# Designing a minibinder for a Bradyrhizobium DUF982 protein

The target is a DUF982 domain-containing protein from Bradyrhizobium.

Target sequence: MATFEATDTITVIEGYDAVRVFLEAVWRRHGRPVEQIAFLLGSLKWADGAPVDPTSWQDWQAAVQMAVSAGSCEIAASR

Starting binder sequence: SHNITVKLARLILQLVIYNIAGEISAKEVEERLKKYLSPKVAKRIVEVMKELKNEVHSDDSFEEIMDKILDAMAKILRIIAESN

Computed backbone of the complex, before any changes:
């Protein structure tokens, strides 16, 4: 298991998968699109060099880890 | 291999969400992207975001909005990969 630093690199396919996993996790917790967008705005906010919501930052880190460990070379071909 | 930093991938998602919500202008998105990407690539990404904003409607279902955001992300990441 790894904690990803902001400057670490991943493949663009892994980046797409991380976004997908992150959005699915956020939207599973909220039932309506308008509320989900509002939640994402707060969750992704960045102030004074740091994320405003550190829990959301850890959700993003977990999504990156899942995308990397799921085998990046073949999953993106199906999209 | 086409790579992207973890920070840049997250920033792009943030900019997409803020743009469709009307919290950040297309010009401001372009300026932020120019810090990491060439002006040409930044402009192409802004055009994808403009298309997305026009496609998203307030009565879209959960699945429709998610699919539209993911389609835009795929286009944006492909633009970045092609430019490297």
């Amino acid at each position: 298991m790894a904690t990803f630093e902001a400057t670490d690199t991943i493949t663009v396919i892994e980046g797409y998968d991380a976004v997908r996993v992150f959005l699915e996790a956020v939207w599973r917790r909220h039932g309506r699109p308008v509320e989900q967008i509002a939640f994402l705005l707060g969750s992704l906010k960045w102030a004074d060099g740091a994320p405003v919501d550190p829990t959301s930052w850890q959700d993003w880190q977990a999504a990156v880890q899942m995308a990397v460990s799921a085998g990046s070379c073949e999953i993106a071909a199906s999209r | 291999s086409h790579n992207i930093t973890v920070k840049l991938a997250r920033l792009i998602l943030q900019l997409v969400i803020y743009n469709i919500a009307g919290e950040i202008s297309a010009k401001e998105v372009e300026e932020r992207l120019k810090k990491y990407l060439s002006p040409k690539v930044a402009k192409r990404i802004v055009e994808v975001m403009k298309e997305l904003k026009n496609e998203v409607h307030s009565d879209d279902s959960f699945e429709e909005i998610m699919d539209k955001i993911l389609d835009a992300m795929a286009k944006i990441l492909r633009i970045i990969a092609e430019s490297n």

Nothing here is measured in a lab: every structure and every outcome is a computed prediction.

## Candidate 1

Is N3L + L13T + D60L in the starting binder expected to enhance or reduce affinity?

Prediction: Enhance it, and this becomes the working design. On the binder's strand, L3 trades asparagine's contact with target I10 for T9 and T11, whose methyl groups may suit leucine. In the binder's first helix, T13 only grazes target V19, L23 and L44, where leucine rests against V19, F22 and L44. Binder loop position 60 loses a faint contact with target P33. No single change can take the credit.

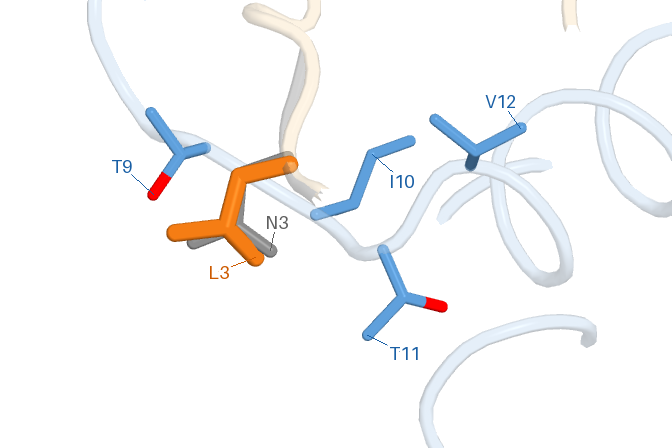
N3L, with the old side chain gray, the new one orange, and target T9, I10, T11 and V12 blue. Here and below, any dashes link polar atoms that lie close in one sampled model; the text follows the consensus of the predictions, so the two can differ.

## Candidate 2

How would you characterise the binding outcome of I4K + Q14M + L70F?

Prediction: Severely impaired binding, so the working design stays. Before the changes, binder I4 pairs its backbone with target I10 and lies against I10 and V12, binder Q14 hydrogen-bonds to the target L44 backbone, and L70, in the binder's fourth helix, meets target Y16 and R20. The candidate cannot be placed reliably. A charge beside nonpolar residues, a lost polar group or added bulk could each contribute.

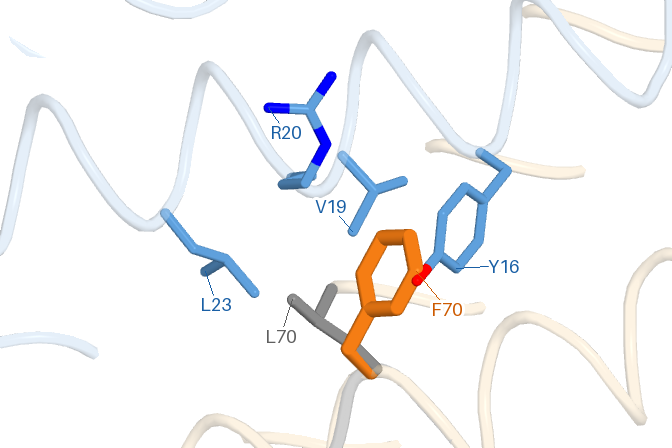
L70F laid onto the earlier design's pose, with target Y16, V19, R20 and L23.

## Candidate 3

How would I17F change the binder's engagement with the target?

Prediction: It weakens engagement and is dropped. I17, in the binder's first helix, sits against target L40 and L44. Phenylalanine keeps both and reaches target L23 and I37 too, while binder I20 loses I37. The rigid ring may fit this aliphatic patch awkwardly despite touching more of it.

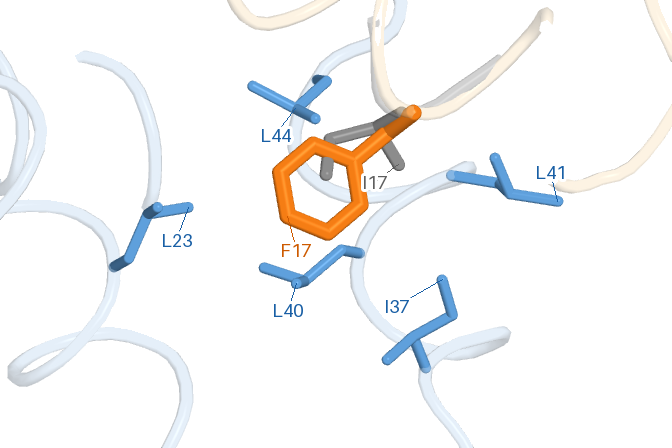
I17F among target L23, I37, L40, L41 and L44.

## Candidate 4

Is I4P + F62M expected to raise or lower affinity?

Prediction: Lower it, and neither change is kept. The modelled placement is uncertain, leaving only the old contacts as clues. Proline lacks an amide hydrogen and could disrupt the binder strand's pairing with target I10. F62, in the binder's fourth helix, nestles among target W27, V34, I37, F39 and L40, a site that flexible methionine may fill less well.

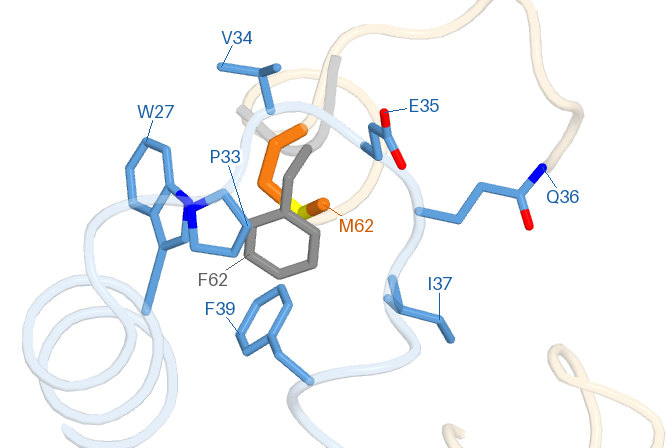
F62M with target W27, V34, I37, F39 and nearby loop residues.

## Candidate 5

What is the binding outcome of T13L + A74W?

Prediction: Improved binding, and both changes enter the working design. Restored binder L13 settles against target V19, F22, L23 and L44, a hydrophobic patch that threonine hardly reaches. In the binder's fourth helix, W74 retains alanine's contact with target Y16 and extends to I13. Both changes plausibly bury more nonpolar surface, though their contributions cannot be separated here.

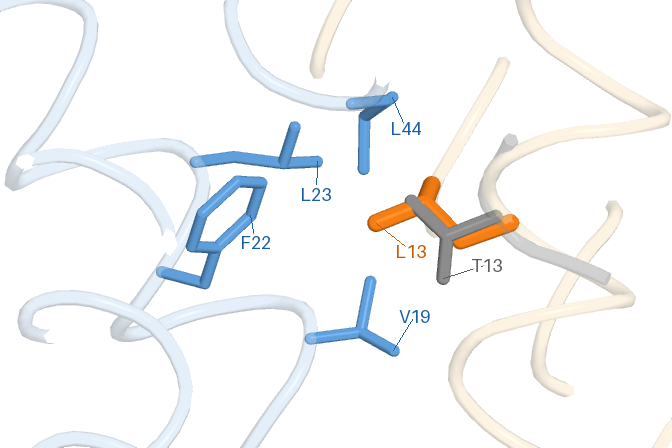
T13L facing target V19, F22, L23 and L44.

## Candidate 6

How would V6K + Y18W + A21F affect engagement with the target?

Prediction: It weakens engagement greatly and is discarded. All three lie in the binder's first helix. K6 gains a salt bridge to target D8, but loses W60 and brings a charge near target F4, I10 and V64. Binder W18 keeps the hydrogen bond to the target L41 backbone but leans on K45 instead of L41. Binder F21 spreads from target L41 onto I37 and A38. Burying lysine may be costly, as may either larger ring.

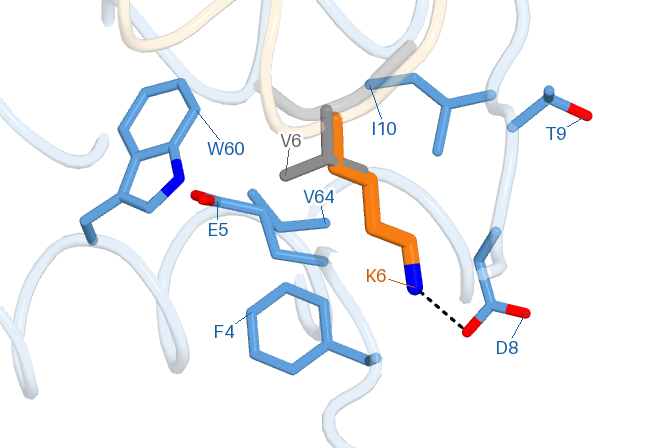
V6K with target F4, D8, I10, W60, V64 and their neighbours.

## Candidate 7

Is S61T expected to be affinity-enhancing or affinity-reducing?

Prediction: Neither, so the working design keeps serine. In this binder loop, threonine's extra methyl turns a glancing contact with target V34 into a closer one, apparently too small a gain to matter.

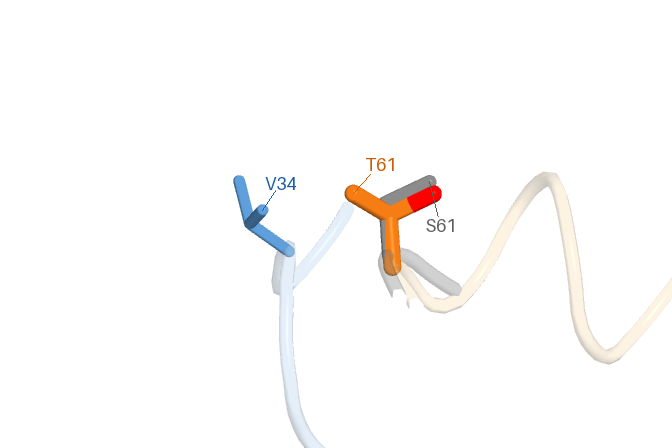
S61T beside target V34.

## Candidate 8

How would you characterise binding after Y18W + M73L?

Prediction: Severely impaired, and both changes are dropped. In the working design, binder Y18 touches target L41 and hydrogen-bonds to its backbone, while M73, in the binder's fourth helix, meets target V19. No dependable arrangement emerges for the candidate. The wider indole or the branched leucine might fit poorly, but neither is tested alone.

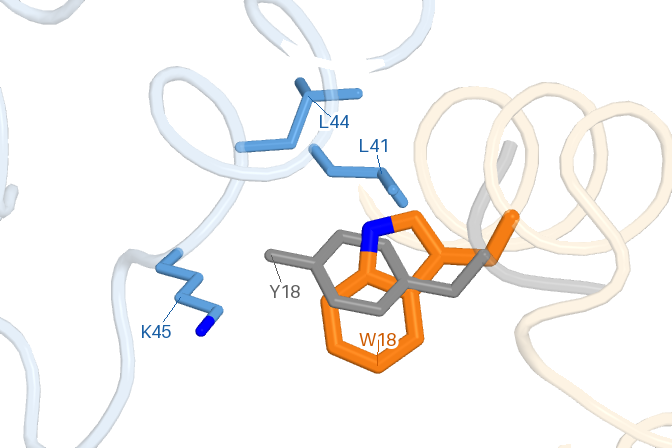
Y18W near target L41, L44 and K45.

## Candidate 9

What would I17V + F62Y do to the binder's engagement?

Prediction: It leaves engagement about the same and is not adopted. Binder V17 still reaches target L40 and L44. Binder Y62 preserves the ring's contacts with target W27, I37, F39 and L40, and hydrogen-bonds to the L23 backbone while the backbone bond to V34 disappears. These conservative changes seem to preserve the packing that matters.

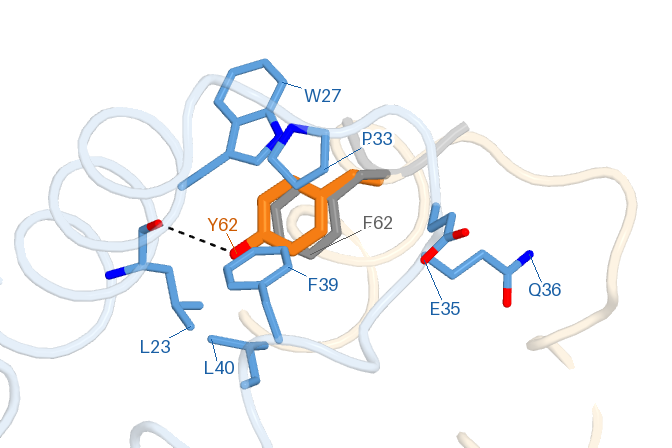
F62Y with target L23, W27, F39, L40 and nearby loop residues.

## Candidate 10

Is Y18N expected to enhance or reduce affinity?

Prediction: Reduce it, so tyrosine stays. Binder N18 hydrogen-bonds to the target L44 backbone, giving up both tyrosine's bond to L41 and its packing there. Binder R10 also loses its own bond to target L44 and its contact with W46. A short amide apparently cannot replace the ring's reach and surface.

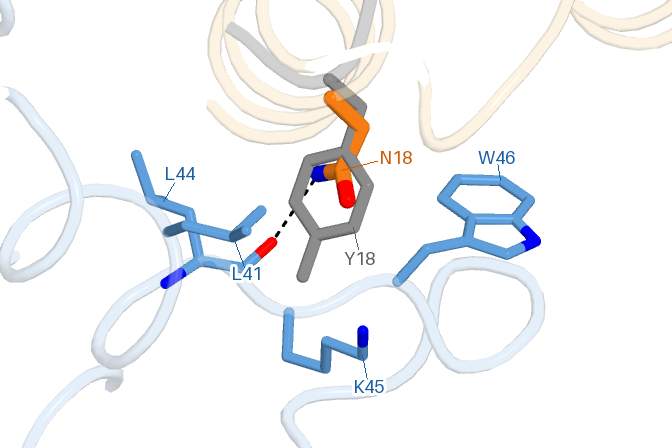
Y18N with target L41, L44, K45 and W46.

## Candidate 11

What binding outcome follows from W74V?

Prediction: Severely impaired binding, so tryptophan stays. Binder W74 covers target I13 and Y16, and with valine there the complex cannot be modelled with confidence. This suggests that the broad ring matters. Size is probably only part of the reason, since earlier designs dock with alanine; valine's branching may also suit the helix poorly.

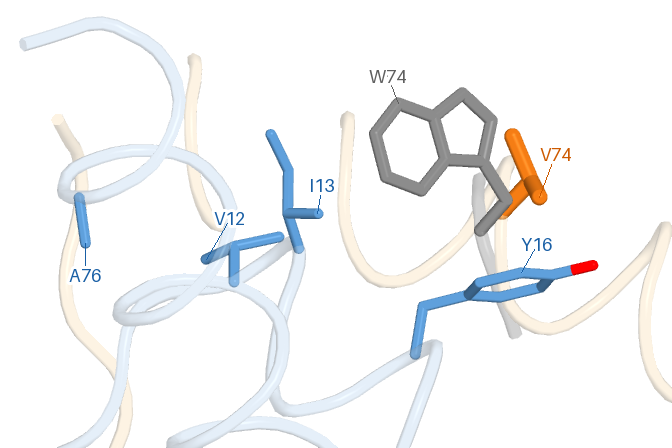
W74V with target V12, I13, Y16 and A76.

## Candidate 12

How would K7H alter engagement with the target?

Prediction: It leaves engagement essentially unchanged, and lysine is retained. Near the start of the binder's first helix, either residue touches target A6 and shares a backbone hydrogen bond with it. That bond needs no particular side chain, which may explain the tolerance.

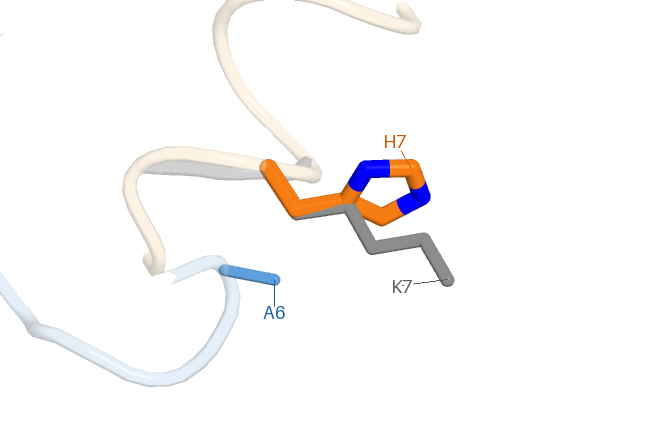
K7H beside target A6.

## Candidate 13

Is R10E + F62Y + A81M expected to raise or lower affinity?

Prediction: Neither, and the working design stands. E10, in the binder's first helix, keeps target W57 and W60 but loses arginine's contact with W46 and its bond to the L44 backbone. Binder Y62 again bonds to the target L23 backbone and stays against W27 and L40. M81, in the binder's fourth helix, only brushes target V12, as alanine does. Unless the effects offset each other, binder position 10 does not need a positive charge.

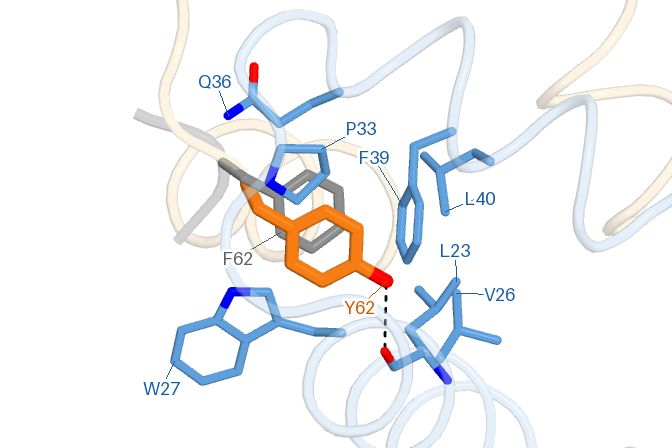
F62Y with target L23, V26, W27, P33, Q36, F39 and L40.

## Candidate 14

How would you characterise the binding outcome of L3P + Q14L + I69L?

Prediction: Greatly impaired binding, and nothing is carried forward. Binder P3 keeps target T9 but loses T11. Binder L14 touches target L44 and W46 but cannot supply glutamine's hydrogen bond to the L44 backbone. L69, in the binder's fourth helix, sits closer against target L23. Proline in the strand and the missing bond are plausible causes, though neither is isolated.

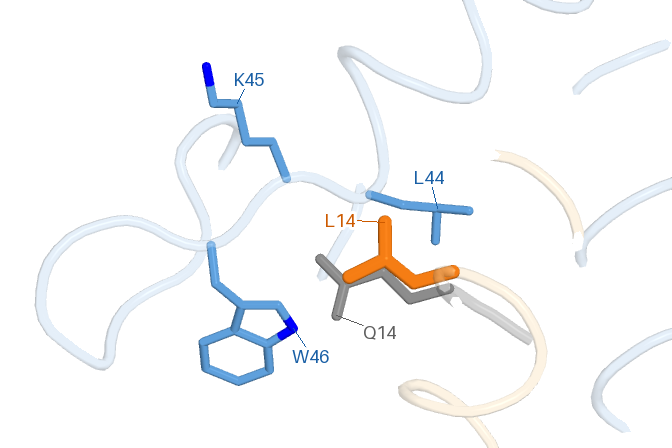
Q14L with target L44, K45 and W46.

## Candidate 15

How would L60E change the binder's engagement with the target?

Prediction: It strengthens engagement and joins the working design. Leucine in this binder loop only skims target V34, whereas E60 makes a backbone hydrogen bond to target Q36, as binder H57 now does too. Binder I17 gains target I37, while binder F62 gains target L23 and loses its backbone bond to V34. No salt bridge appears, so glutamate may help by letting the loop settle differently.

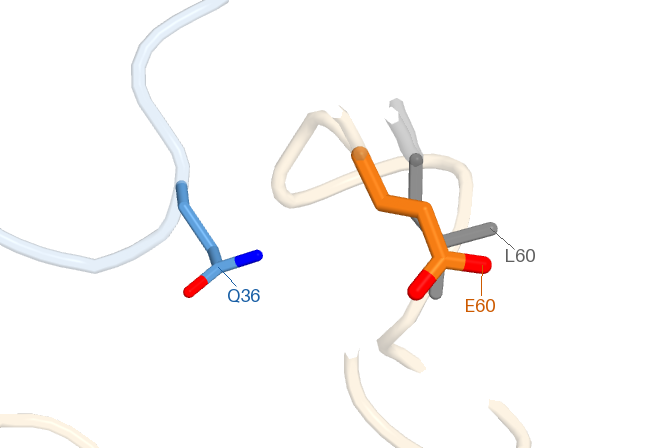
L60E beside target Q36.

## Candidate 16

Is R10I expected to be affinity-enhancing or affinity-reducing?

Prediction: Enhancing, and the working design takes it up. Binder R10 bonds to the target L44 backbone and lies along W46, W57 and W60. Isoleucine keeps only W46 and W60, while binder S1 and V6 pick up target T11 and A6, respectively. A compact nonpolar side chain may suit these tryptophans better than a charged one, consistent with the lack of gain from the glutamate-containing candidate 13.

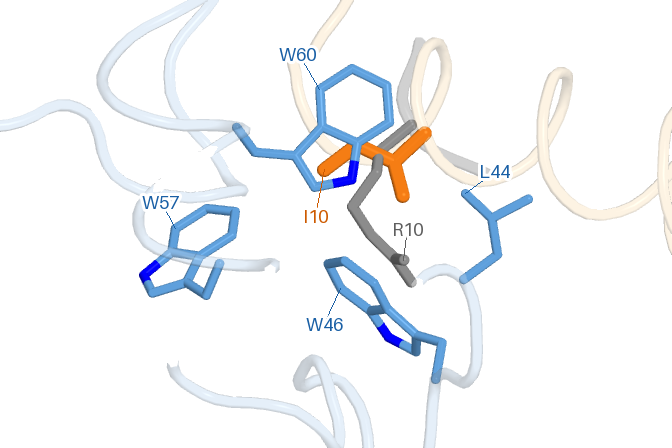
R10I with target L44, W46, W57 and W60.

## Candidate 17

What is the binding outcome of L70F on its own?

Prediction: Impaired binding, so leucine stays. Binder F70 keeps target Y16 and R20 and adds L23, while the backbone bond from binder F62 moves from target E35 to V34. The ring may nudge the helix out of position, but the contacts do not clearly explain the loss.

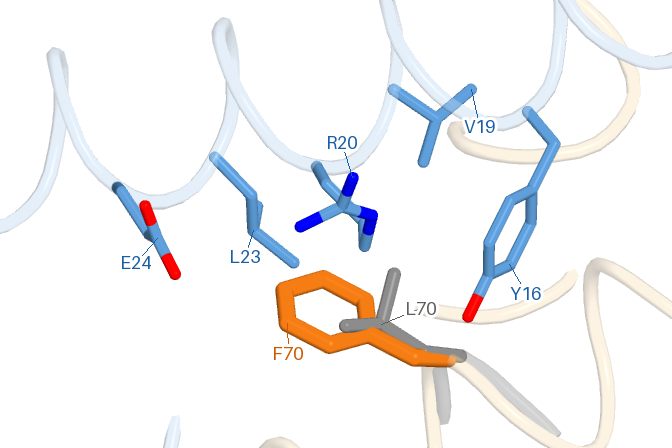
L70F with target Y16, V19, R20, L23 and E24.

## Candidate 18

How would L13F + I17A affect the binder's engagement?

Prediction: It weakens engagement greatly and is set aside. Binder F13 keeps target V19, F22, L23 and L44 and exchanges W60 for L40. Binder A17 scarcely reaches target I37, L40 and L44, all in close contact with isoleucine. Extra bulk one helical turn away apparently fails to compensate, and may itself crowd the site.

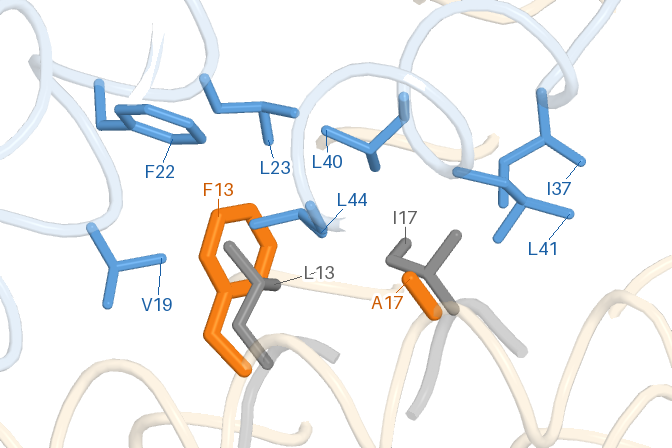
L13F + I17A with target V19, F22, L23, I37, L40, L41 and L44.

## The final design and what the target wants

The best design is candidate 16, predicted to bind far better than the start. Its net changes are N3L + R10I + D60E + A74W, with binder position 13 back at leucine.

Final binder sequence: SHLITVKLAILILQLVIYNIAGEISAKEVEERLKKYLSPKVAKRIVEVMKELKNEVHSDESFEEIMDKILDAMWKILRIIAESN

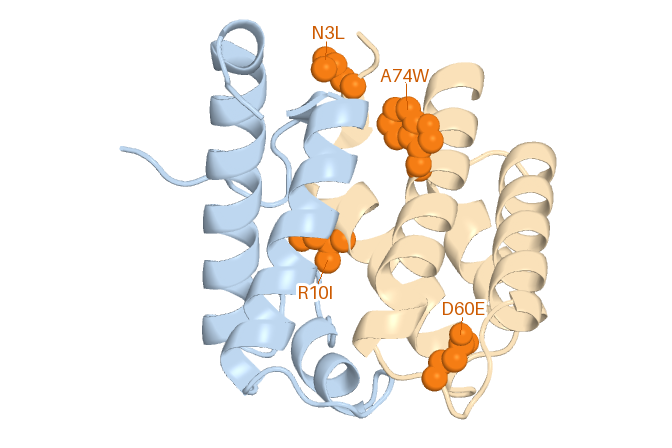
The final complex, with the target pale blue, the binder pale orange and side chains that differ from the start as orange spheres.

The predictions favor a largely hydrophobic interface held in register by backbone hydrogen bonds. Binder H2, I4, V6 and K7 pair with target V12, I10, D8 and A6, respectively. Nonpolar side chains suit binder positions 3, 4 and 6, while position 7 accepts histidine. Candidates with proline at 3 or 4, or lysine at 4 or 6, fare poorly, although each carries other changes.

Along the binder's first helix, the predictions favor medium-sized aliphatic residues: I10 against target W46 and W60, L13 against target V19, F22, L23 and L44, and I17 against target I37, L40 and L44. They also favor keeping binder Q14 and Y18, which hydrogen-bond to the target backbone at L44 and L41.

On the binder's fourth helix, the favored pattern is an aromatic ring at 62 beside target W27, F39 and L40, leucine at 70 beside target Y16 and R20, methionine at 73 beside target V19, and tryptophan at 74 over target I13 and Y16. In the preceding binder loop, glutamate at 60 is preferred to leucine near target Q36.

The clearest binder changes to avoid are phenylalanine at 17 or 70, asparagine at 18 and valine at 74, each of which lowers predicted affinity by itself. The predictions favor matching each side chain's shape to its site over simply adding contacts.